Mutations in a minibinder against the phosphohistidine phosphatase SixA

The target was the phosphohistidine phosphatase SixA from Neisseriaceae, with this sequence: MQLILWRHAEAEIGEQDLVRALTAKGRKQAKKIAAELHKRLPEHYDLWVSEAVRSQQTAAFLQHDWQVQAAFNPDEDVQPMLAKLNAARLSGVQTLVLVGHQPWIGDLCAYLLNQNWNATAYWSVKKGAFWWFDCQGELGVAPVKLRLMLAPAEI

The starting minibinder had this sequence: SRYEEMRALAERLVTRVVIEGADLTRAEAIAFVMEQAGLPEEEAERVVTDLSILKSYAFPADPEPSEEEARENARAAAAVFESIIQFLLRHVQ

A model of the two together, with the target as the first chain:
Amino acid sequence: MQLILWRHAEAEIGEQDLVRALTAKGRKQAKKIAAELHKRLPEHYDLWVSEAVRSQQTAAFLQHDWQVQAAFNPDEDVQPMLAKLNAARLSGVQTLVLVGHQPWIGDLCAYLLNQNWNATAYWSVKKGAFWWFDCQGELGVAPVKLRLMLAPAEI
Amino acid sequence: SRYEEMRALAERLVTRVVIEGADLTRAEAIAFVMEQAGLPEEEAERVVTDLSILKSYAFPADPEPSEEEARENARAAAAVFESIIQFLLRHVQ
């Protein structure tokens, strides 16, 4: 399975977290990165978003055919997320773009590379950046290859 | 100690590949890691992946990060550096 972990772009400050929208800068970040994803993604892929408006607005630069996944909301525990990703792999999902949140998205990237939950602290994915993994087996058991990581500031 | 030996090896790899390595291709970095650490290509490629991640935090594309972003970058770089040491401890003969 190709797994693209994409952190939402820059969002406004606000008291109600799930409804915080992208900033003007965040929309530019998401637009640039979505253009790079369009160059590389196959014709058909699955797109998962959290319930947060900022994740949905980020994904919208790519397409609107997405699935909302509350398990990937801000502040959710990262350890149970692996089971959901493996379930998608076993169901035949070949390419998955997941729009998510720090800190869990950085922890997940680190776990995929290190296969050790104790070695995930402080790993970070930049706002609007994606990390693209080639996962040829069970996530957390089989080794993964990091094919590409790209942040908006790099383009 | 073995930890100190692997830390010193990791520092040499960072120095050559991250700090001095503006002219190195990925293949040249892999060959250097294979030679210095005595690792097979697949394991050396994994170390080069971590060195690239470390480089992204140590030399971010954003020239004017906030204090919070700079602190996050420093912590992330340190975490990736420790990950390299732990990988070398497991794989270097």
């Amino acid at each position: 399975m190709q797994l693209i972990l994409w952190r939402h772009a820059e969002a406004e400050i606000g008291e109600q977290d799930l409804v915080r929208a992208l900033t003007a800068k965040g929309r530019k970040q998401a637009k640039k990165i979505a253009a790079e994803l369009h160059k590389r993604l196959p014709e058909h892929y699955d797109l998962w978003v959290s319930e947060a408006v900022r994740s949905q607005q980020t994904a919208a630069f790519l397409q609107h055919d997405w699935q909302v996944q509350a398990a990937f909301n801000p502040d959710e525990d990262v350890q149970p997320m692996l089971a959901k990703l493996n379930a998608a792999r076993l169901s035949g999902v070949q390419t998955l773009v997941l729009v998510g949140h720090q800190p869990w998205i950085g922890d997940l990237c680190a776990y995929l590379l290190n296969q050790n939950w104790n070695a995930t602290a402080y790993w970070s994915v930049k706002k609007g950046a994606f990390w693209w993994f080639d996962c040829q087996g069970e996530l957390g058991v089989a080794p993964v290859k990091l094919r590409l990581m790209l942040a908006p500031a790099e383009i | 100690s073995r930890y100190e030996e692997m830390r010193a090896l990791a520092e040499r790899l960072v120095t050559r590949v991250v700090i001095e390595g503006a002219d190195l291709t990925r293949a040249e970095a892999i060959a250097f890691v294979m030679e210095q650490a005595g690792l097979p290509e697949e394991e050396a490629e994994r170390v080069v992946t971590d060195l690239s991640i470390l480089k992204s935090y140590a030399f971010p594309a954003d020239p004017e990060p906030s204090e919070e972003e700079a602190r996050e970058n420093a912590r992330a770089a340190a975490a990736v550096f420790e990950s390299i040491i732990q990988f070398l401890l497991r794989h270097v003969q």

Every structure and binding effect described here was predicted by computation, not measured.

The first variant changed E to D at position 72, in helix 4 of the binder, where the glutamate lay against target S124. Predicted affinity was far lower than for the starting design, which remained the parent sequence. The variant could not be placed reliably on the target. Aspartate keeps the charge but is one methylene shorter, so reach may have mattered here.

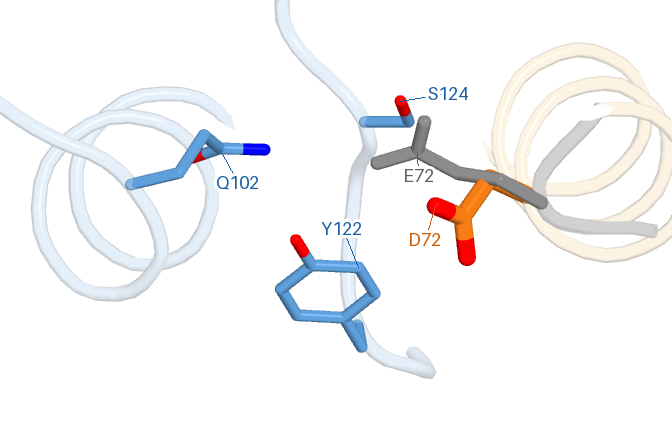
E to D at binder position 72, with the old side chain gray, the new one orange, and target Q102, Y122 and S124 blue. Throughout, dashed lines are the polar contacts of just the one model drawn; the text counts only contacts that most of the models share.

The second variant combined Y to R at position 57 with A to R at position 61. In helix 3, Y57 had hydrogen bonded to the backbone of target S124, while A61, in the following loop, rested against target A153 and E154. Computed binding went down sharply, and neither mutation was kept. No dependable bound structure emerged. Long, charged side chains may have suited these sites poorly, although the two effects could not be separated.

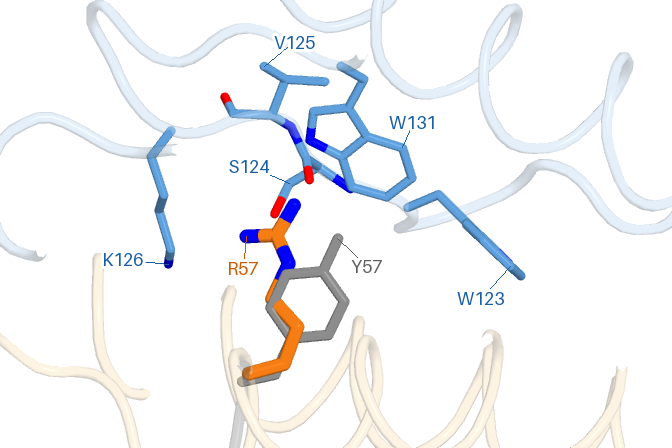
Y to R at position 57, overlaid on the parent complex, with target W123, S124, K126 and W131.

Next came T to I at position 49 and A to E at position 79. Binder T49 had contacted target L146, and A79 had only grazed target A121, Y122 and W123. The pair was predicted to destabilize the complex severely and was dropped. Its contacts were uncertain. A carboxylate beside the target's aromatic rings could have been costly, as could the added bulk of isoleucine.

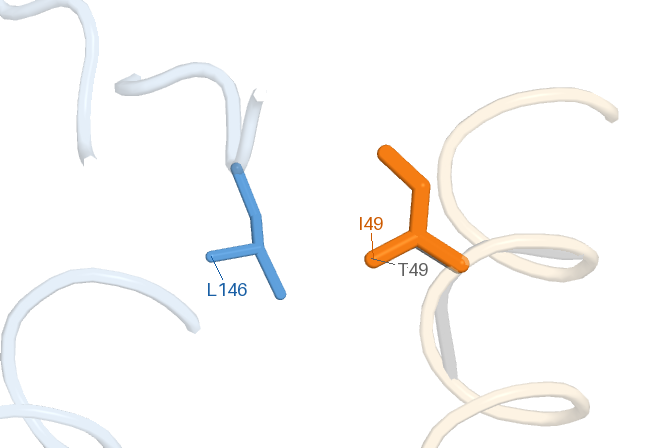
T to I at position 49, superimposed on the parent complex beside target L146.

Another variant carried R to M at position 46 and R to F at position 75. Binder R46 had lain against target L113 and hydrogen bonded to its backbone and to N114, while binder R75 leaned on target Y122. Together the mutations were predicted to be strongly deleterious, so the parent sequence stood. The binding arrangement was unresolved. Methionine cannot donate arginine's hydrogen bonds, which offered one explanation without ruling out a cost from phenylalanine.

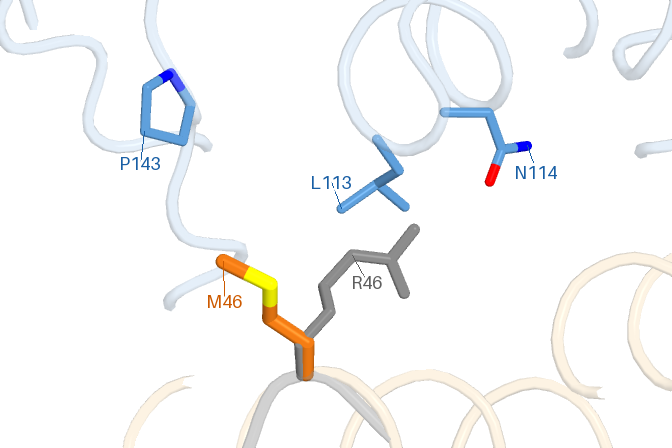
R to M at position 46, overlaid on the parent complex near target L113, N114 and P143.

The mutation N to S at position 73 replaced a helix 4 side chain that hydrogen bonded to target K126. Predicted affinity fell a long way, and the asparagine was retained. The model gave no trustworthy placement, but serine may simply have been too short to reach the lysine.

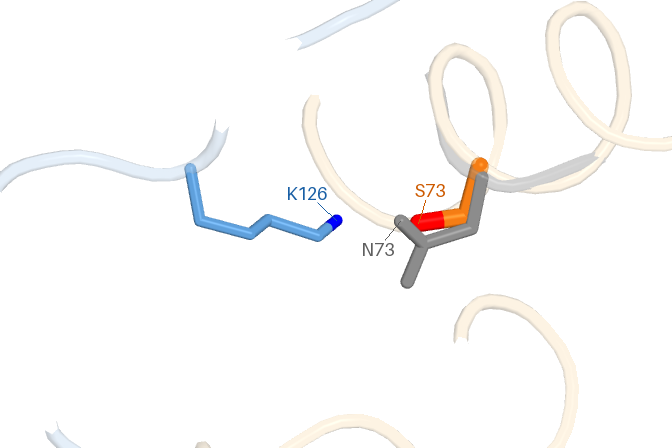
N to S at position 73, superimposed on the parent complex next to target K126.

The glutamate beside target S124 was then varied again, with E to Y at position 72. Computed binding went down steeply relative to the parent sequence, which was kept. New contacts could not be assigned. Since both a shorter acid and a large aromatic residue fared badly, the site seemed to favor glutamate's combination of length and charge.

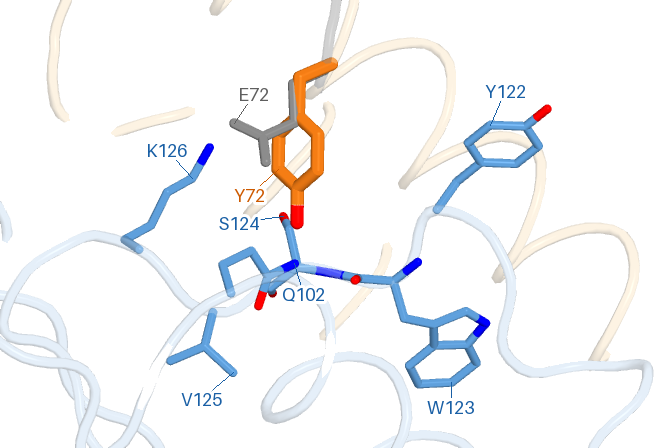
E to Y at position 72, overlaid on the parent complex, with target Q102 and Y122 through K126.

In helix 2, A to E at position 27 altered a residue with no persistent contact with the target. The variant had much lower predicted affinity and was set aside. It settled into no clear bound position, and the interface contacts did not explain the loss.

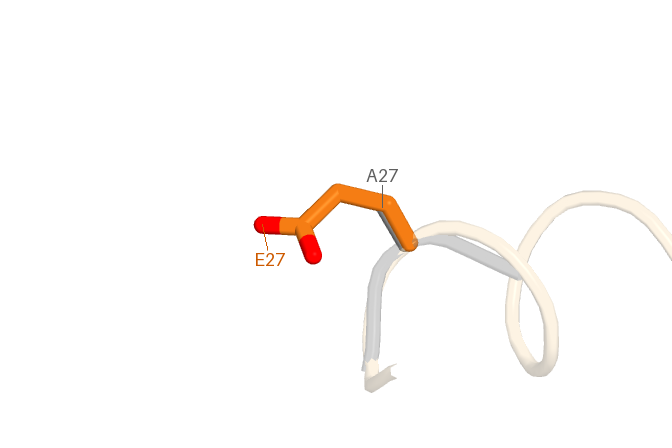
A to E at position 27, overlaid on the parent complex, with no target residue near enough to be drawn.

The following variant changed A to L at position 76, where the small helix 4 side chain had lightly brushed target Y122 and S124. Leucine was predicted to be highly deleterious and was not adopted. No reliable complex was obtained. With the target loop so close, a bulky hydrocarbon may have crowded its backbone while offering nothing to its polar groups.

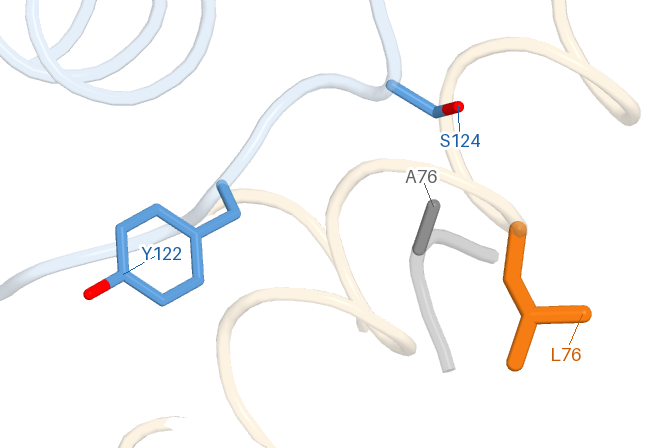
A to L at position 76, with target Y122 and S124.

The mutations R to Y at position 75 and V to W at position 80 were made together. The original residues had rested on target Y122 and W123, respectively. A large drop in computed binding left the parent sequence unchanged. The variant's placement was doubtful. Aromatic rings can pack well against one another, but they need room, and one or both of these may have lacked it.

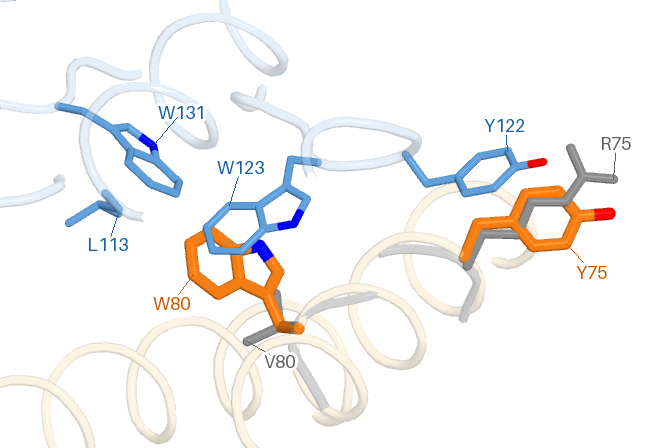
R to Y at position 75 and V to W at position 80, overlaid on the parent complex near target L113, Y122, W123 and W131.

A further variant paired R to W at position 75 with A to M at position 76, replacing the arginine against target Y122 and the alanine that skimmed Y122 and S124. It was predicted to destabilize the complex greatly and was discarded. Its interface could not be defined. Adjacent large hydrophobic residues may have obstructed the target loop, though neither mutation was tested alone.

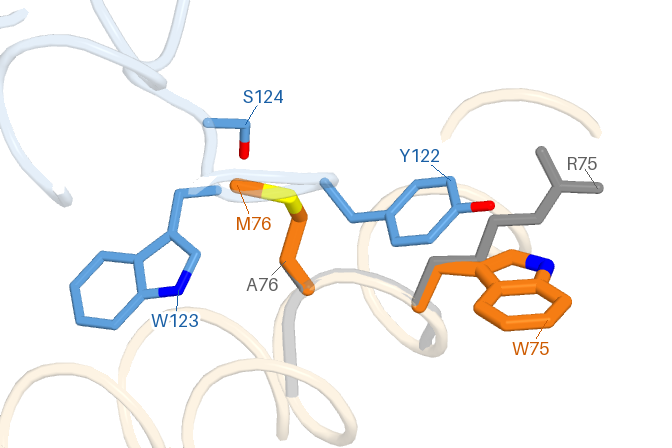
R to W at position 75 and A to M at position 76, superimposed on the parent complex with target Y122, W123 and S124.

The next mutation was A to T at position 76, again replacing the alanine in faint contact with target Y122 and S124. Predicted affinity was far higher, and this variant became the parent sequence. T76 hydrogen bonded to the backbone of target Y122 and S124 and to the S124 side chain, and its own backbone bonded to that of Y122. Threonine is compact and carries a hydroxyl, so it probably satisfied polar groups on the loop that alanine, leucine and methionine side chains could not.

Contacts also shifted elsewhere. The backbone of binder S56 gained a hydrogen bond to target K126, binder Y57 met target W131, and binder E72 formed a salt bridge with target R7. Meanwhile, binder I53 lost touch with target W123, and binder N73 lost its bond to target K126.

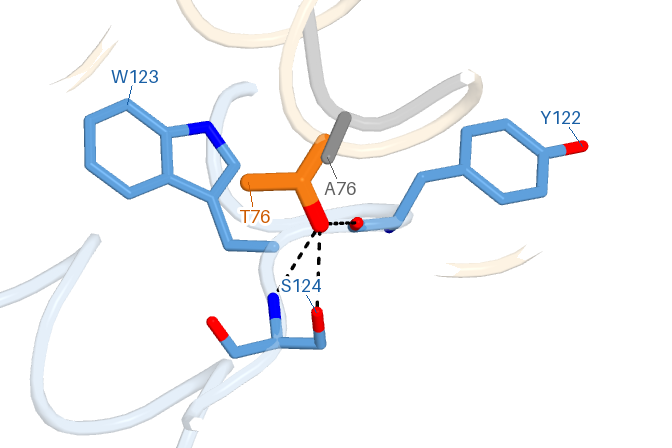
A to T at position 76, with target Y122, W123 and S124.

On this background, R to Q at position 46 replaced the arginine that lay on target L113 and hydrogen bonded to its backbone and to N114. Computed binding went down heavily, so arginine stayed. The variant had no well-defined bound structure. Shorter, uncharged glutamine may have been unable to secure this patch, where helix 3 had little other support.

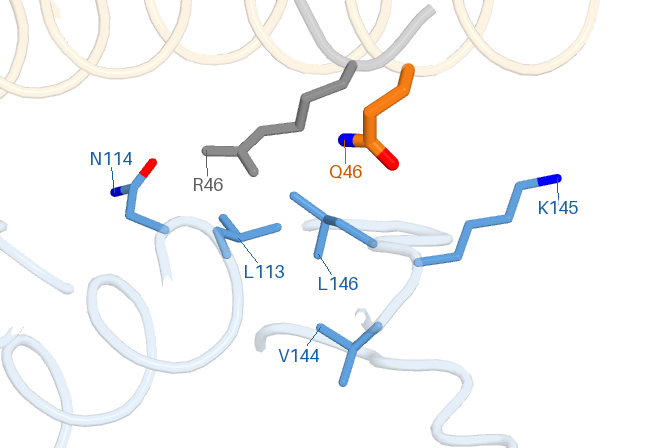
R to Q at position 46, with target L113, N114, V144, K145 and L146.

Another variant introduced D to Y at position 50, in helix 3, and E to S at position 68, in helix 4. Neither acidic residue had made a lasting contact with the target. The pair was predicted to stabilize the complex, and both mutations joined T76 in the parent sequence. Y50 hydrogen bonded to target N114 and the backbone of L113 and packed against target W123, whereas S68 remained without a steady partner.

In addition, binder R46 exchanged its bond to target N114 for one to the backbone of target V144, binder I53 regained target W123, and binder Y57 settled against target S124. Tyrosine plausibly suited the site by offering a ring to the tryptophan and a hydroxyl to the polar groups nearby, but its contribution was not isolated from that of S68.

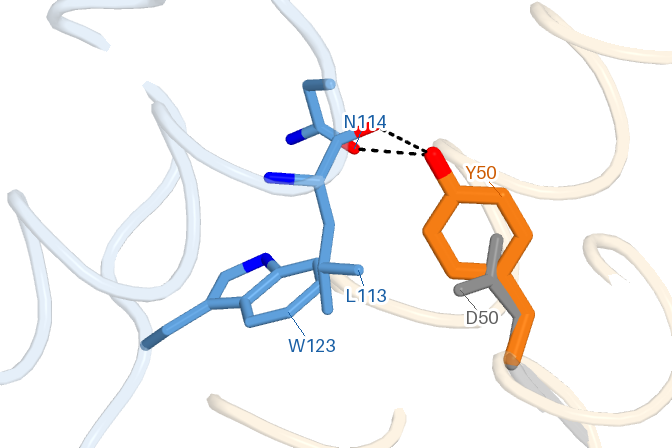
D to Y at position 50, with target L113, N114 and W123.

The mutations S to A at position 56 and E to D at position 69 followed. Binder S56 had bonded through its backbone to target K126, and E69 had scarcely reached target K127. The combination was predicted to be roughly neutral and was not carried forward. A56 kept the backbone bond, which needs no serine hydroxyl. Salt bridges appeared between binder D69 and target K127 and between binder E45 and target K145. Such pairs may have added little because charged groups give up favorable contacts with water to form them.

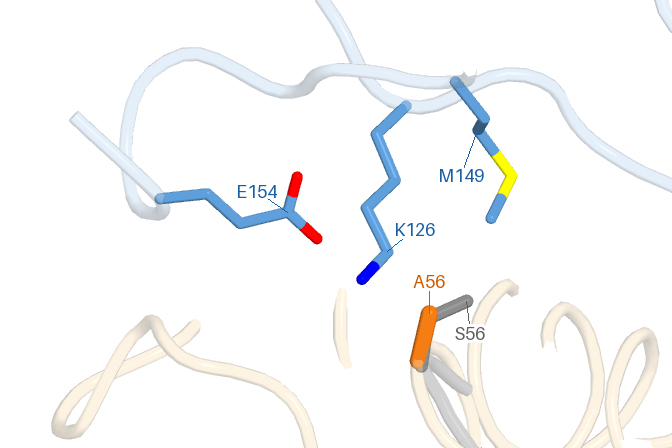
S to A at position 56, with target K126, M149 and E154.

The mutation R to Q at position 46 was then made in the parent sequence containing Y50 and S68. Here the arginine touched target L113 and hydrogen bonded to the backbones of L113 and V144. Predicted affinity was essentially unchanged, and the parent sequence was retained. Q46 kept only the bond to the L113 backbone. The same mutation had been very costly earlier, which suggested that Y50, by engaging target L113 and N114, had made the arginine less important.

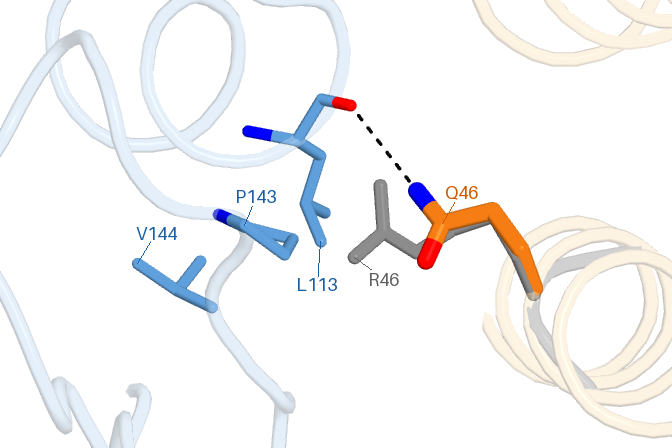
R to Q at position 46, with target L113, P143 and V144.

The best design overall carried D to Y at position 50, E to S at position 68 and A to T at position 76. Its predicted affinity was far higher than that of the start, and its interface was modelled with confidence. Its sequence was: SRYEEMRALAERLVTRVVIEGADLTRAEAIAFVMEQAGLPEEEAERVVTYLSILKSYAFPADPEPSESEARENARTAAAVFESIIQFLLRHVQ

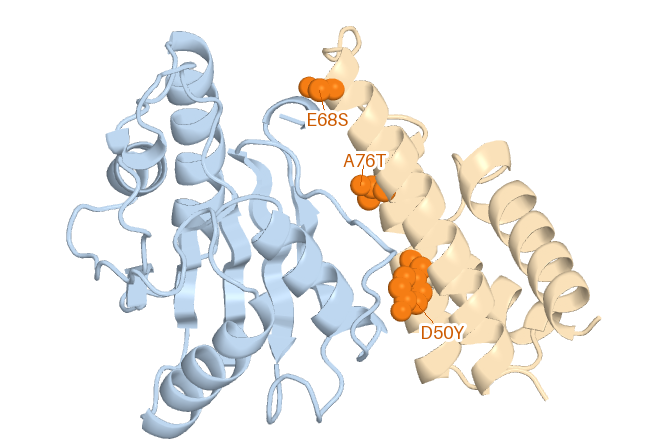
The whole final complex, with the target pale blue, the binder pale orange, and side chains that differ from the start as orange spheres.

The predictions favored a binder that combined hydrophobic packing with hydrogen bonds to the target's backbone. The clearest preference was for a small hydroxyl-bearing residue at position 76, where threonine in the best design touched target W123 and bonded to the S124 backbone. Around it on helix 4, the long side chains of E72 and R75 met target S124 and Y122, compact V80 met target W123, and polar S83 bonded to target N114.

On helix 3, hydrophobic I53 lay among target W123, W131, L146 and M149, with T49 also against L146. Tyrosines at positions 50 and 57 supplied both ring packing and bonds to the target backbone, and small A61 in the adjoining loop fitted against target A153 and E154. Position 46 favored arginine, tolerating glutamine once Y50 and S68 were present.

In the starting background, the predictions argued against aspartate or tyrosine at position 72, serine at 73, leucine at 76 and glutamate at 27. They also disfavored paired mutations that put aromatic residues at 75, tryptophan at 80, arginines at 57 and 61, or isoleucine at 49 with glutamate at 79. Extra salt bridges, in the variant that gained them at positions 45 and 69, brought no clear computed benefit.